Student: The target is a sulfurtransferase from Gammaproteobacteria, possibly just one domain of it: MNPARRITWPRDADGFLLDWHDWNESCAELLASEEHLVLTPAHHEILLMLRAYYARHAHSPAMRALVSLTRRELGPDKGRSIYLLQLFPGSPARLASKIAGLPKPEHCL

The starting antibody Fv is: VH: QVQLKESGPGLVAPSQSLSITCTVSGFSLTSYVVNWIRQPPGKGLEWLGMITAAGNKAYNSALKSRLSITKDNSKSQVFLKMNSLQTDDTARYYCARLDATPPPLLGLAYWGQGTLVTVSA VL: DIQMTQTTSSLSASLGDRVTISCRASHDIDDELNWYQQKPDGTLKLLIYYADNLYSGVPSRFSGSGSGTDYSLTISNLEQEDVATYFCQQIDGSPWTFGGGTKLEIK

Computed backbone of the complex, before any changes:
């Protein structure tokens, strides 16, 4: 492969995608692999939910809002902090938003 | 009753690798997240990483290139490996179980006693 | 990384006193803040989770407060068993980070 033809997605200093419209499945897999995460259908469900939320609200939800959103959209069994942590270890809201190609979470209502 | 116990080498020479085993009882590693934390003597606590019930991992980015966390569910053991030890890796190493019930709990509710690792020539 | 600052590294108080330990985050952490007690023998226990929730089995003289970047642990009616070092911890961002600790002594 010619090194000059490597596909890159512009990112900020913390590794977040600069333009969320550039995101696709390949971008998601690259971002996840950098975090040592293999995406499953359960992961994709959360990523797509987050992107739909961002399209409507123009910000990424912080953890409390993410749990509430997940409960509303995917039910009480999945709308739990531990369910999200098991999919996105460490900091679920930040990690899921990053892999979804969205900005860092904001703390709002 | 929930228990975690760390077992490590005690004294290790610089540039060598550290291996610590966390043996757990009273719960299944298939149901809980286990974390590793260290504390240099006289200093504060540093989170190293975690391994989830399904085996997914997160590492402290400052140490990520040197760390590996694995587990054996059937033996109720979690393993920490750290390469390229230096004297500033001298610390007490803890494993701790992350608890999440009842919501909104997400916290390290059960800790091992810790094992001291001294890195010295 | 989110830095957690406990500006008071050590503090001395009398039995029965009320003491307050402060913790400041470098970024808004949306109450994603835990408090831990480390006894002199090294034993660690969770005291407070999500800024102000008392963990099961912890005496009610412990309480947490704060929001955004500024958080506090209050110990009322100080007892001898409260001699320990107290750490705050944020879980909003990876790596999870702790404050430097506040050592409490009884004079």
């Amino acid at each position: 492969m010619n090194p000059a033809r490597r596909i890159t997605w512009p990112r900020d200093a913390d590794g977040f995608l600069l333009d969320w419209h550039d995101w696709n499945e390949s971008c998601a897999e690259l971002l996840a692999s950098e975090e040592h995460l293999v995406l499953t259908p359960a992961h994709h469900e959360i990523l797509l939910m987050l992107r739909a939320y961002y399209a409507r609200h123009a910000h990424s939800p912080a953890m409390r809002a993410l749990v509430s959103l997940t409960r509303r959209e995917l039910g009480p069994d999945k709308g739990r902090s531990i369910y999200l942590l098991q999919l996105f270890p460490g900091s679920p809201a930040r990690l899921a938003s990053k892999i979804a190609g969205l900005p860092k979470p904001e703390h709002c209502l | 009753q929930v228990q975690l116990k760390e077992s490590g080498p005690g004294l290790v020479a610089p540039s060598q690798s550290l291996s610590i085993t966390c043996t757990v009882s009273g719960f299944s590693l298939t149901s809980y997240v286990v974390n590793w934390i260290r504390q240099p003597p006289g200093k504060g606590l540093e989170w190293l990483g975690m391994i989830t019930a399904a085996g997914n991992k997160a590492y402290n980015s400052a140490l990520k290139s040197r760390l590996s966390i694995t587990k054996d569910n059937s033996k109720s053991q979690v393993f920490l490996k750290m390469n390229s030890l230096q004297t500033d890796d001298t610390a007490r190493y803890y494993c701790a179980r992350l608890d999440a019930t009842p919501p909104p709990l997400l916290g390290l509710a059960y800790w091992g006693q810790g094992t001291l690792v001294t890195v010295s020539a | 990384d989110i830095q957690m600052t406990q500006t008071t590294s050590s503090l001395s108080a009398s039995l029965g006193d009320r003491v307050t330990i402060s913790c400041r985050a470098s970024h808004d952490i949306d109450d994603e803040l835990n408090w831990y007690q480390q006894k002199p023998d090294g034993t660690l226990k969770l005291l407070i989770y999500y800024a102000d929730n008392l963990y099961s089995g912890v005496p009610s003289r412990f309480s947490g407060s704060g929001s955004g970047t500024d958080y506090s642990l209050t110990i009322s009616n100080l007892e001898q068993e409260d001699v320990a070092t107290y750490f705050c911890q944020q879980i909003d961002g990876s790596p999870w980070t702790f404050g430097g600790g506040t050592k409490l002594e009884i004079k």

How does it sit?

Tutor: All structures and binding effects here are computed, with nothing measured, and numbering runs sequentially along each chain. The Fv covers the target's helical Ile82, Leu85 and Gln86 and the loop that follows. Heavy-chain Val33, Met50 and Leu98 gather around Leu85, Ala100 meets Ile82, and Thr52, Asn56 and Ala58 surround Pro89. Heavy-chain Ala53 and Asn56 hydrogen-bond to Gln86. Light-chain Trp96 touches Leu85 and hydrogen-bonds to the Gly90 backbone, while Asp30 pairs with the target's Arg64.

Student: What does light-chain E32D do?

Tutor: Predicted binding is essentially unchanged. Glu32, in CDR-L1, rests against the target's Met63, whereas the shorter aspartate makes no lasting contact. That touch seems dispensable. The starting design remains the incumbent, the best so far.

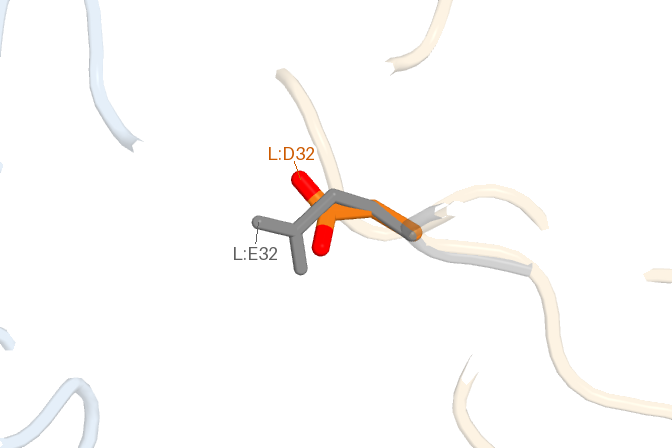
Light-chain E32D, with the old binder laid onto the new pose and no target residue near enough to draw; close-ups show old side chains gray, new ones orange and target residues blue. The close-ups each come from a single predicted structure, whose polar contacts are dashed; the description keeps to bonds found in a majority of the models.

Student: And heavy-chain T52A?

Tutor: This mutant is a much poorer predicted binder. Thr52, in CDR-H2, lies against the target's Gln86 and Pro89, and with alanine the complex cannot be modelled reliably. Removing the methyl and hydroxyl groups probably spoils a close fit.

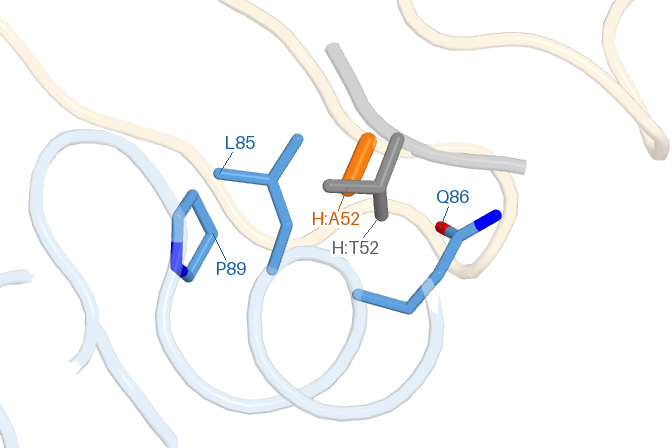
Heavy-chain T52A with target Leu85, Gln86 and Pro89.

Student: How about light-chain G93Y?

Tutor: The calculation rates it about level with the incumbent. Gly93, in CDR-L3, only grazes the target's Ser91. Tyrosine reaches Cys108, and light-chain His27 picks up Leu109, but Glu32 loses Met63. There is apparently room for a ring here, without enough benefit to keep it.

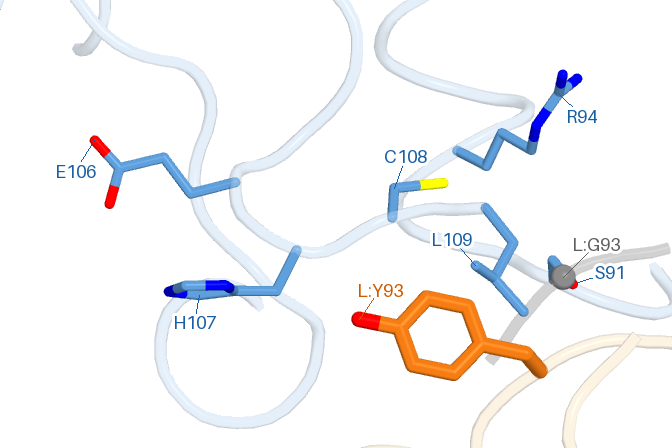
Light-chain G93Y with target residues including Ser91, Cys108 and Leu109.

Student: What happens with heavy-chain V33Q?

Tutor: It is predicted to diminish binding sharply. Val33, in CDR-H1, makes a hydrophobic contact with the target's Leu85, and the mutant has no dependable pose. A longer side chain ending in a polar amide likely suits that greasy patch badly.

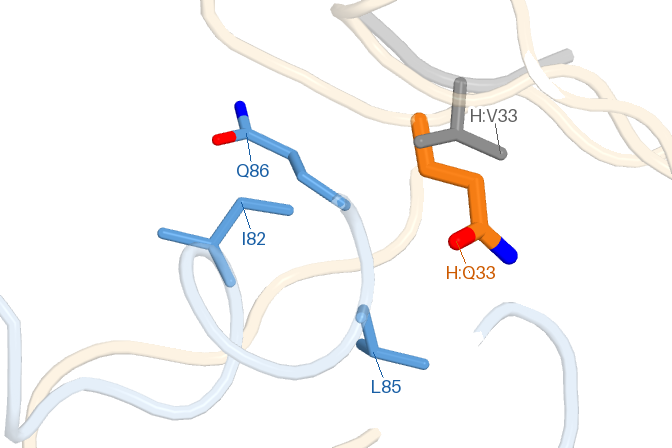
Heavy-chain V33Q with target Ile82, Leu85 and Gln86.

Student: And heavy-chain A58L?

Tutor: That is strongly disfavored by the calculation. The methyl of Ala58, in CDR-H2, sits against the target's Pro89. With leucine, the Fv's placement becomes uncertain. Both residues are nonpolar, so I suspect a lack of space.

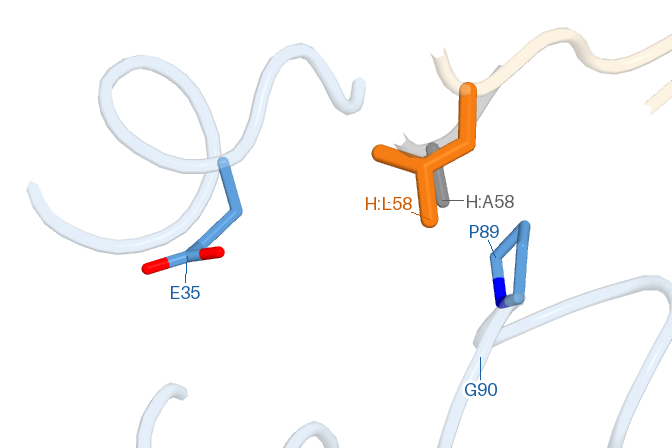
Heavy-chain A58L with target Glu35, Pro89 and Gly90.

Student: What about light-chain S94A?

Tutor: This mutant is a better predicted binder. Ser94, in CDR-L3, leans on the target's Ser91. Alanine nestles against Gly90, and its backbone hydrogen-bonds to Ser91, although light-chain Glu32 lets go of Met63. Dropping the hydroxyl may allow the two loops to settle together more snugly. The mutant becomes the incumbent, so S94A is carried forward.

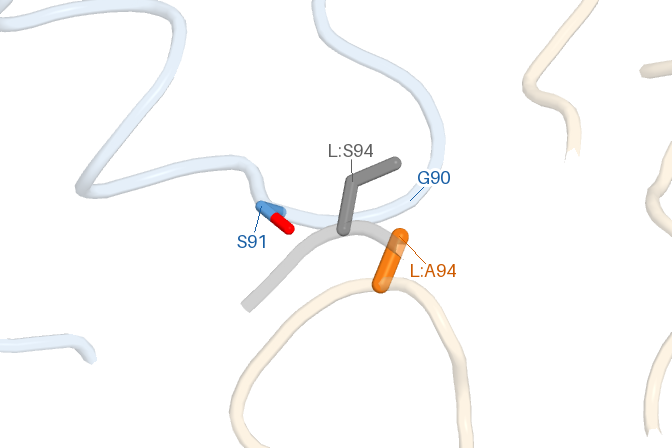
Light-chain S94A with target Gly90 and Ser91.

Student: On that background, what does heavy-chain A100V do?

Tutor: It is computed to be highly unfavorable. Ala100, in CDR-H3, touches the target's Ile82, and valine yields no trustworthy complex. Branching so near the backbone may crowd the helix or distort the antibody loop.

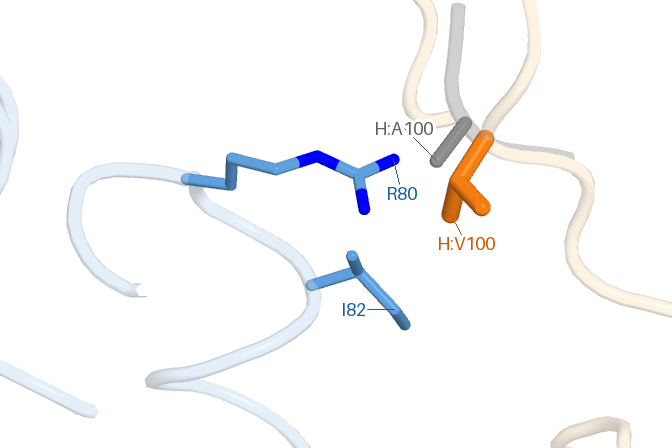
Heavy-chain A100V with target Arg80 and Ile82.

Student: And heavy-chain L106S?

Tutor: The mutation is predicted to diminish binding greatly. In the incumbent, this CDR-H3 leucine also lies against the target's Ile82. With serine, no convincing arrangement emerges. A small polar residue presumably cannot supply the same hydrophobic cover or support for the loop.

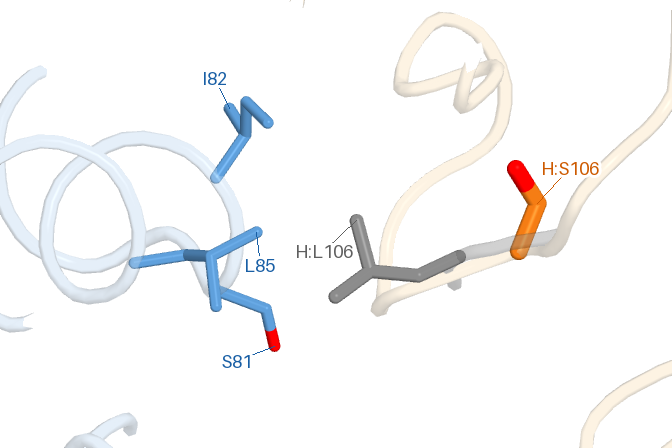
Heavy-chain L106S, laid onto the earlier design's pose, with target Ser81, Ile82 and Leu85.

Student: How does heavy-chain S31Y fare?

Tutor: It is computed to be roughly neutral. Serine and tyrosine alike merely brush the target's Gln86 from CDR-H1. The Ala100 backbone in the heavy chain gains a hydrogen bond to the target's Arg80, but with no clear payoff. Position 31 looks peripheral, and the incumbent keeps its serine.

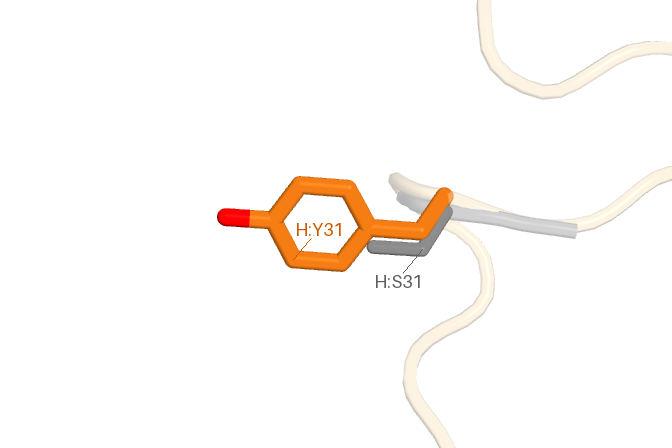
Heavy-chain S31Y, with no target residue near enough to draw.

Student: What about heavy-chain L98V?

Tutor: It makes a far poorer predicted binder. Leu98, in CDR-H3, now only skims the target's Ile82 and Leu85, yet valine leaves the pose unresolved. Such faint contacts don't explain the loss. Leucine's particular shape may help hold the loop in position.

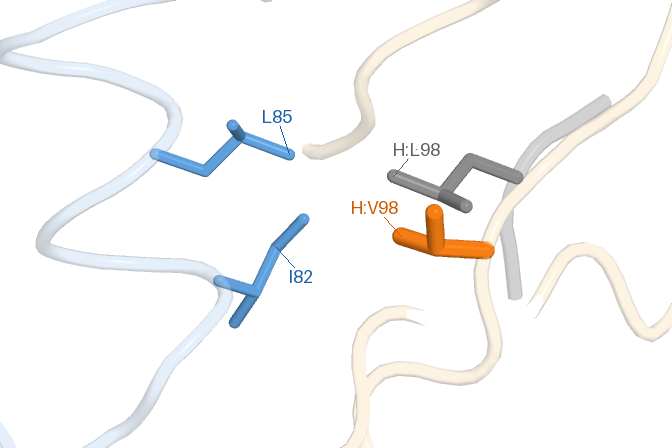
Heavy-chain L98V with target Ile82 and Leu85.

Student: And heavy-chain A58E?

Tutor: The calculation heavily disfavors it. Alanine's contact with the target's Pro89 gives way to an uncertain pose, as it does with leucine. Burying a charge could add to the cost, but the feature both replacements share is extra bulk.

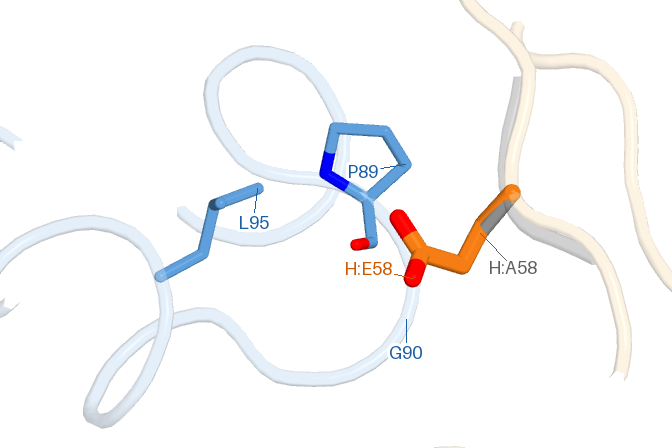
Heavy-chain A58E, laid onto the earlier design's pose, with target Pro89, Gly90 and Leu95.

Student: What does light-chain D30N do?

Tutor: It is computed to be very unfavorable. Asp30, in CDR-L1, lies against the target's Arg64 and forms a salt bridge with it. The asparagine mutant cannot be placed with any assurance. Since asparagine is nearly the same size but neutral, the negative charge is probably what matters.

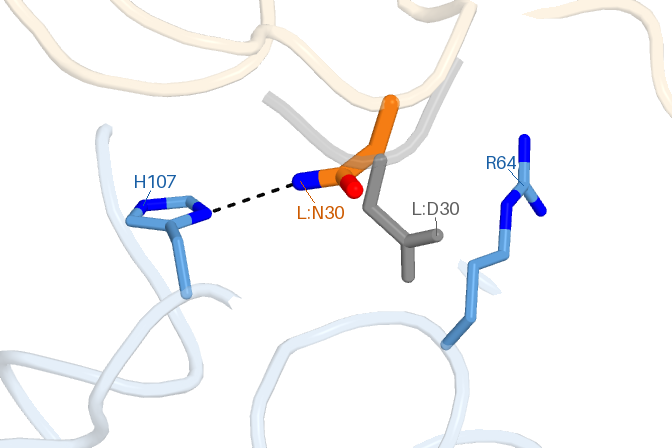
Light-chain D30N with target Arg64 and His107.

Student: And heavy-chain T52L?

Tutor: This is a much poorer predicted binder. Threonine's fit against the target's Gln86 and Pro89 is replaced by no reliable pose. With both smaller alanine and larger leucine disfavored, the site may need threonine's size, its hydroxyl, or both.

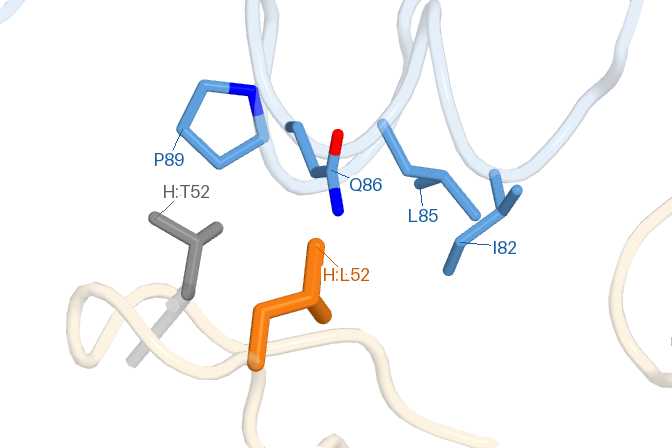
Heavy-chain T52L with target Ile82, Leu85, Gln86 and Pro89.

Student: How about heavy-chain P104V?

Tutor: It is predicted to boost binding substantially. Pro104, in CDR-H3, has no persistent target contact, and valine only grazes the target's Ser81. The gains come from its neighbors: heavy-chain Pro102 now rests on the target's Arg80, and the Pro103 backbone hydrogen-bonds to Ser81, including backbone to backbone. Meanwhile, heavy-chain Leu106 leaves Ile82. Proline restricts backbone geometry, so replacing it plausibly frees the loop to mold itself to the helix. This mutant becomes the incumbent.

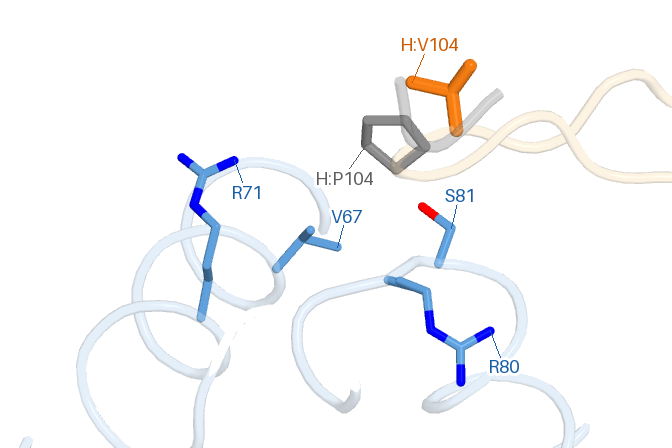
Heavy-chain P104V with target Val67, Arg71, Arg80 and Ser81.

Student: And heavy-chain L98W?

Tutor: It is strongly disfavored by the calculation. Where leucine lightly touches the target's Ile82 and Leu85, tryptophan presses on Ile82, and the pose shifts. Heavy-chain Met50 loses Gly90, Ala53 loses its hydrogen bond to Gln86, and Asn56 loses Pro89. The big ring seems to buy a local contact by dislodging CDR-H2. Together with valine's result, that suggests a spot shaped for leucine.

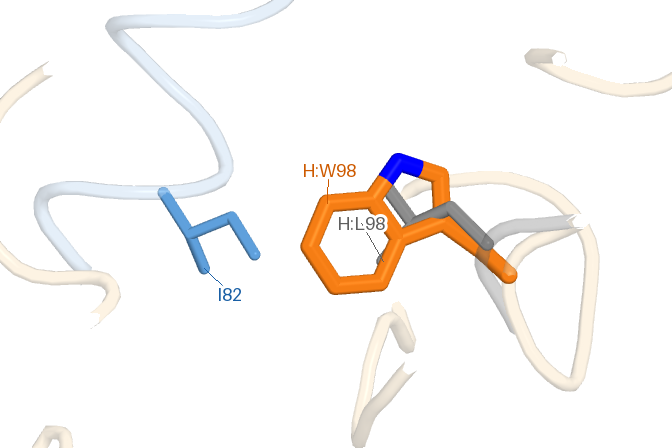
Heavy-chain L98W, with the old binder laid onto the new pose, beside target Ile82.

Student: Which design comes out best overall?

Tutor: The one carrying light-chain S94A and heavy-chain P104V, a far better predicted binder than the start, with a confidently modelled interface. Its sequence is: VH: QVQLKESGPGLVAPSQSLSITCTVSGFSLTSYVVNWIRQPPGKGLEWLGMITAAGNKAYNSALKSRLSITKDNSKSQVFLKMNSLQTDDTARYYCARLDATPPVLLGLAYWGQGTLVTVSA VL: DIQMTQTTSSLSASLGDRVTISCRASHDIDDELNWYQQKPDGTLKLLIYYADNLYSGVPSRFSGSGSGTDYSLTISNLEQEDVATYFCQQIDGAPWTFGGGTKLEIK

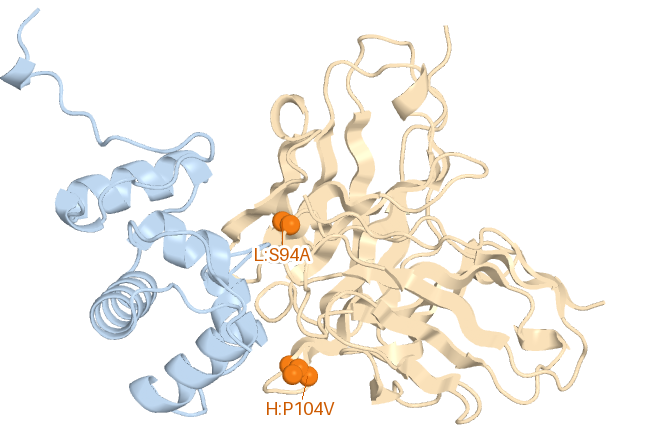
The whole final complex, with the target pale blue, the binder pale orange and side chains that differ from the start as orange spheres.

Student: So what does this target want from a binder?

Tutor: The predictions favor a close, largely nonpolar fit around the target's Ile82, Leu85 and Pro89, edged with hydrogen bonds. On the heavy chain, that means small alanines at 58 and 100, threonine at 52, valine at 33, and leucines at 98 and 106, although the last three are not firm contacts in the final model. Valine is preferred to proline at 104, with Pro102, Pro103 and Leu105 lying along the target's Arg80 to Ile82. Heavy-chain Met50, Ala53 and Asn56 and light-chain Trp96 also carry the interface, but no mutant tests them.

On the light chain, the predictions favor a negative charge at 30 facing the target's Arg64, and alanine at 94 beside its Gly90 and Ser91. Light-chain 32 and 93 and heavy-chain 31 tolerate the substitutions tried without clear gain. The calculation argues against neutralizing light-chain Asp30 and, on the heavy chain, against enlarging Ala58 or Ala100, resizing Thr52 or Leu98, and making Val33 or Leu106 polar.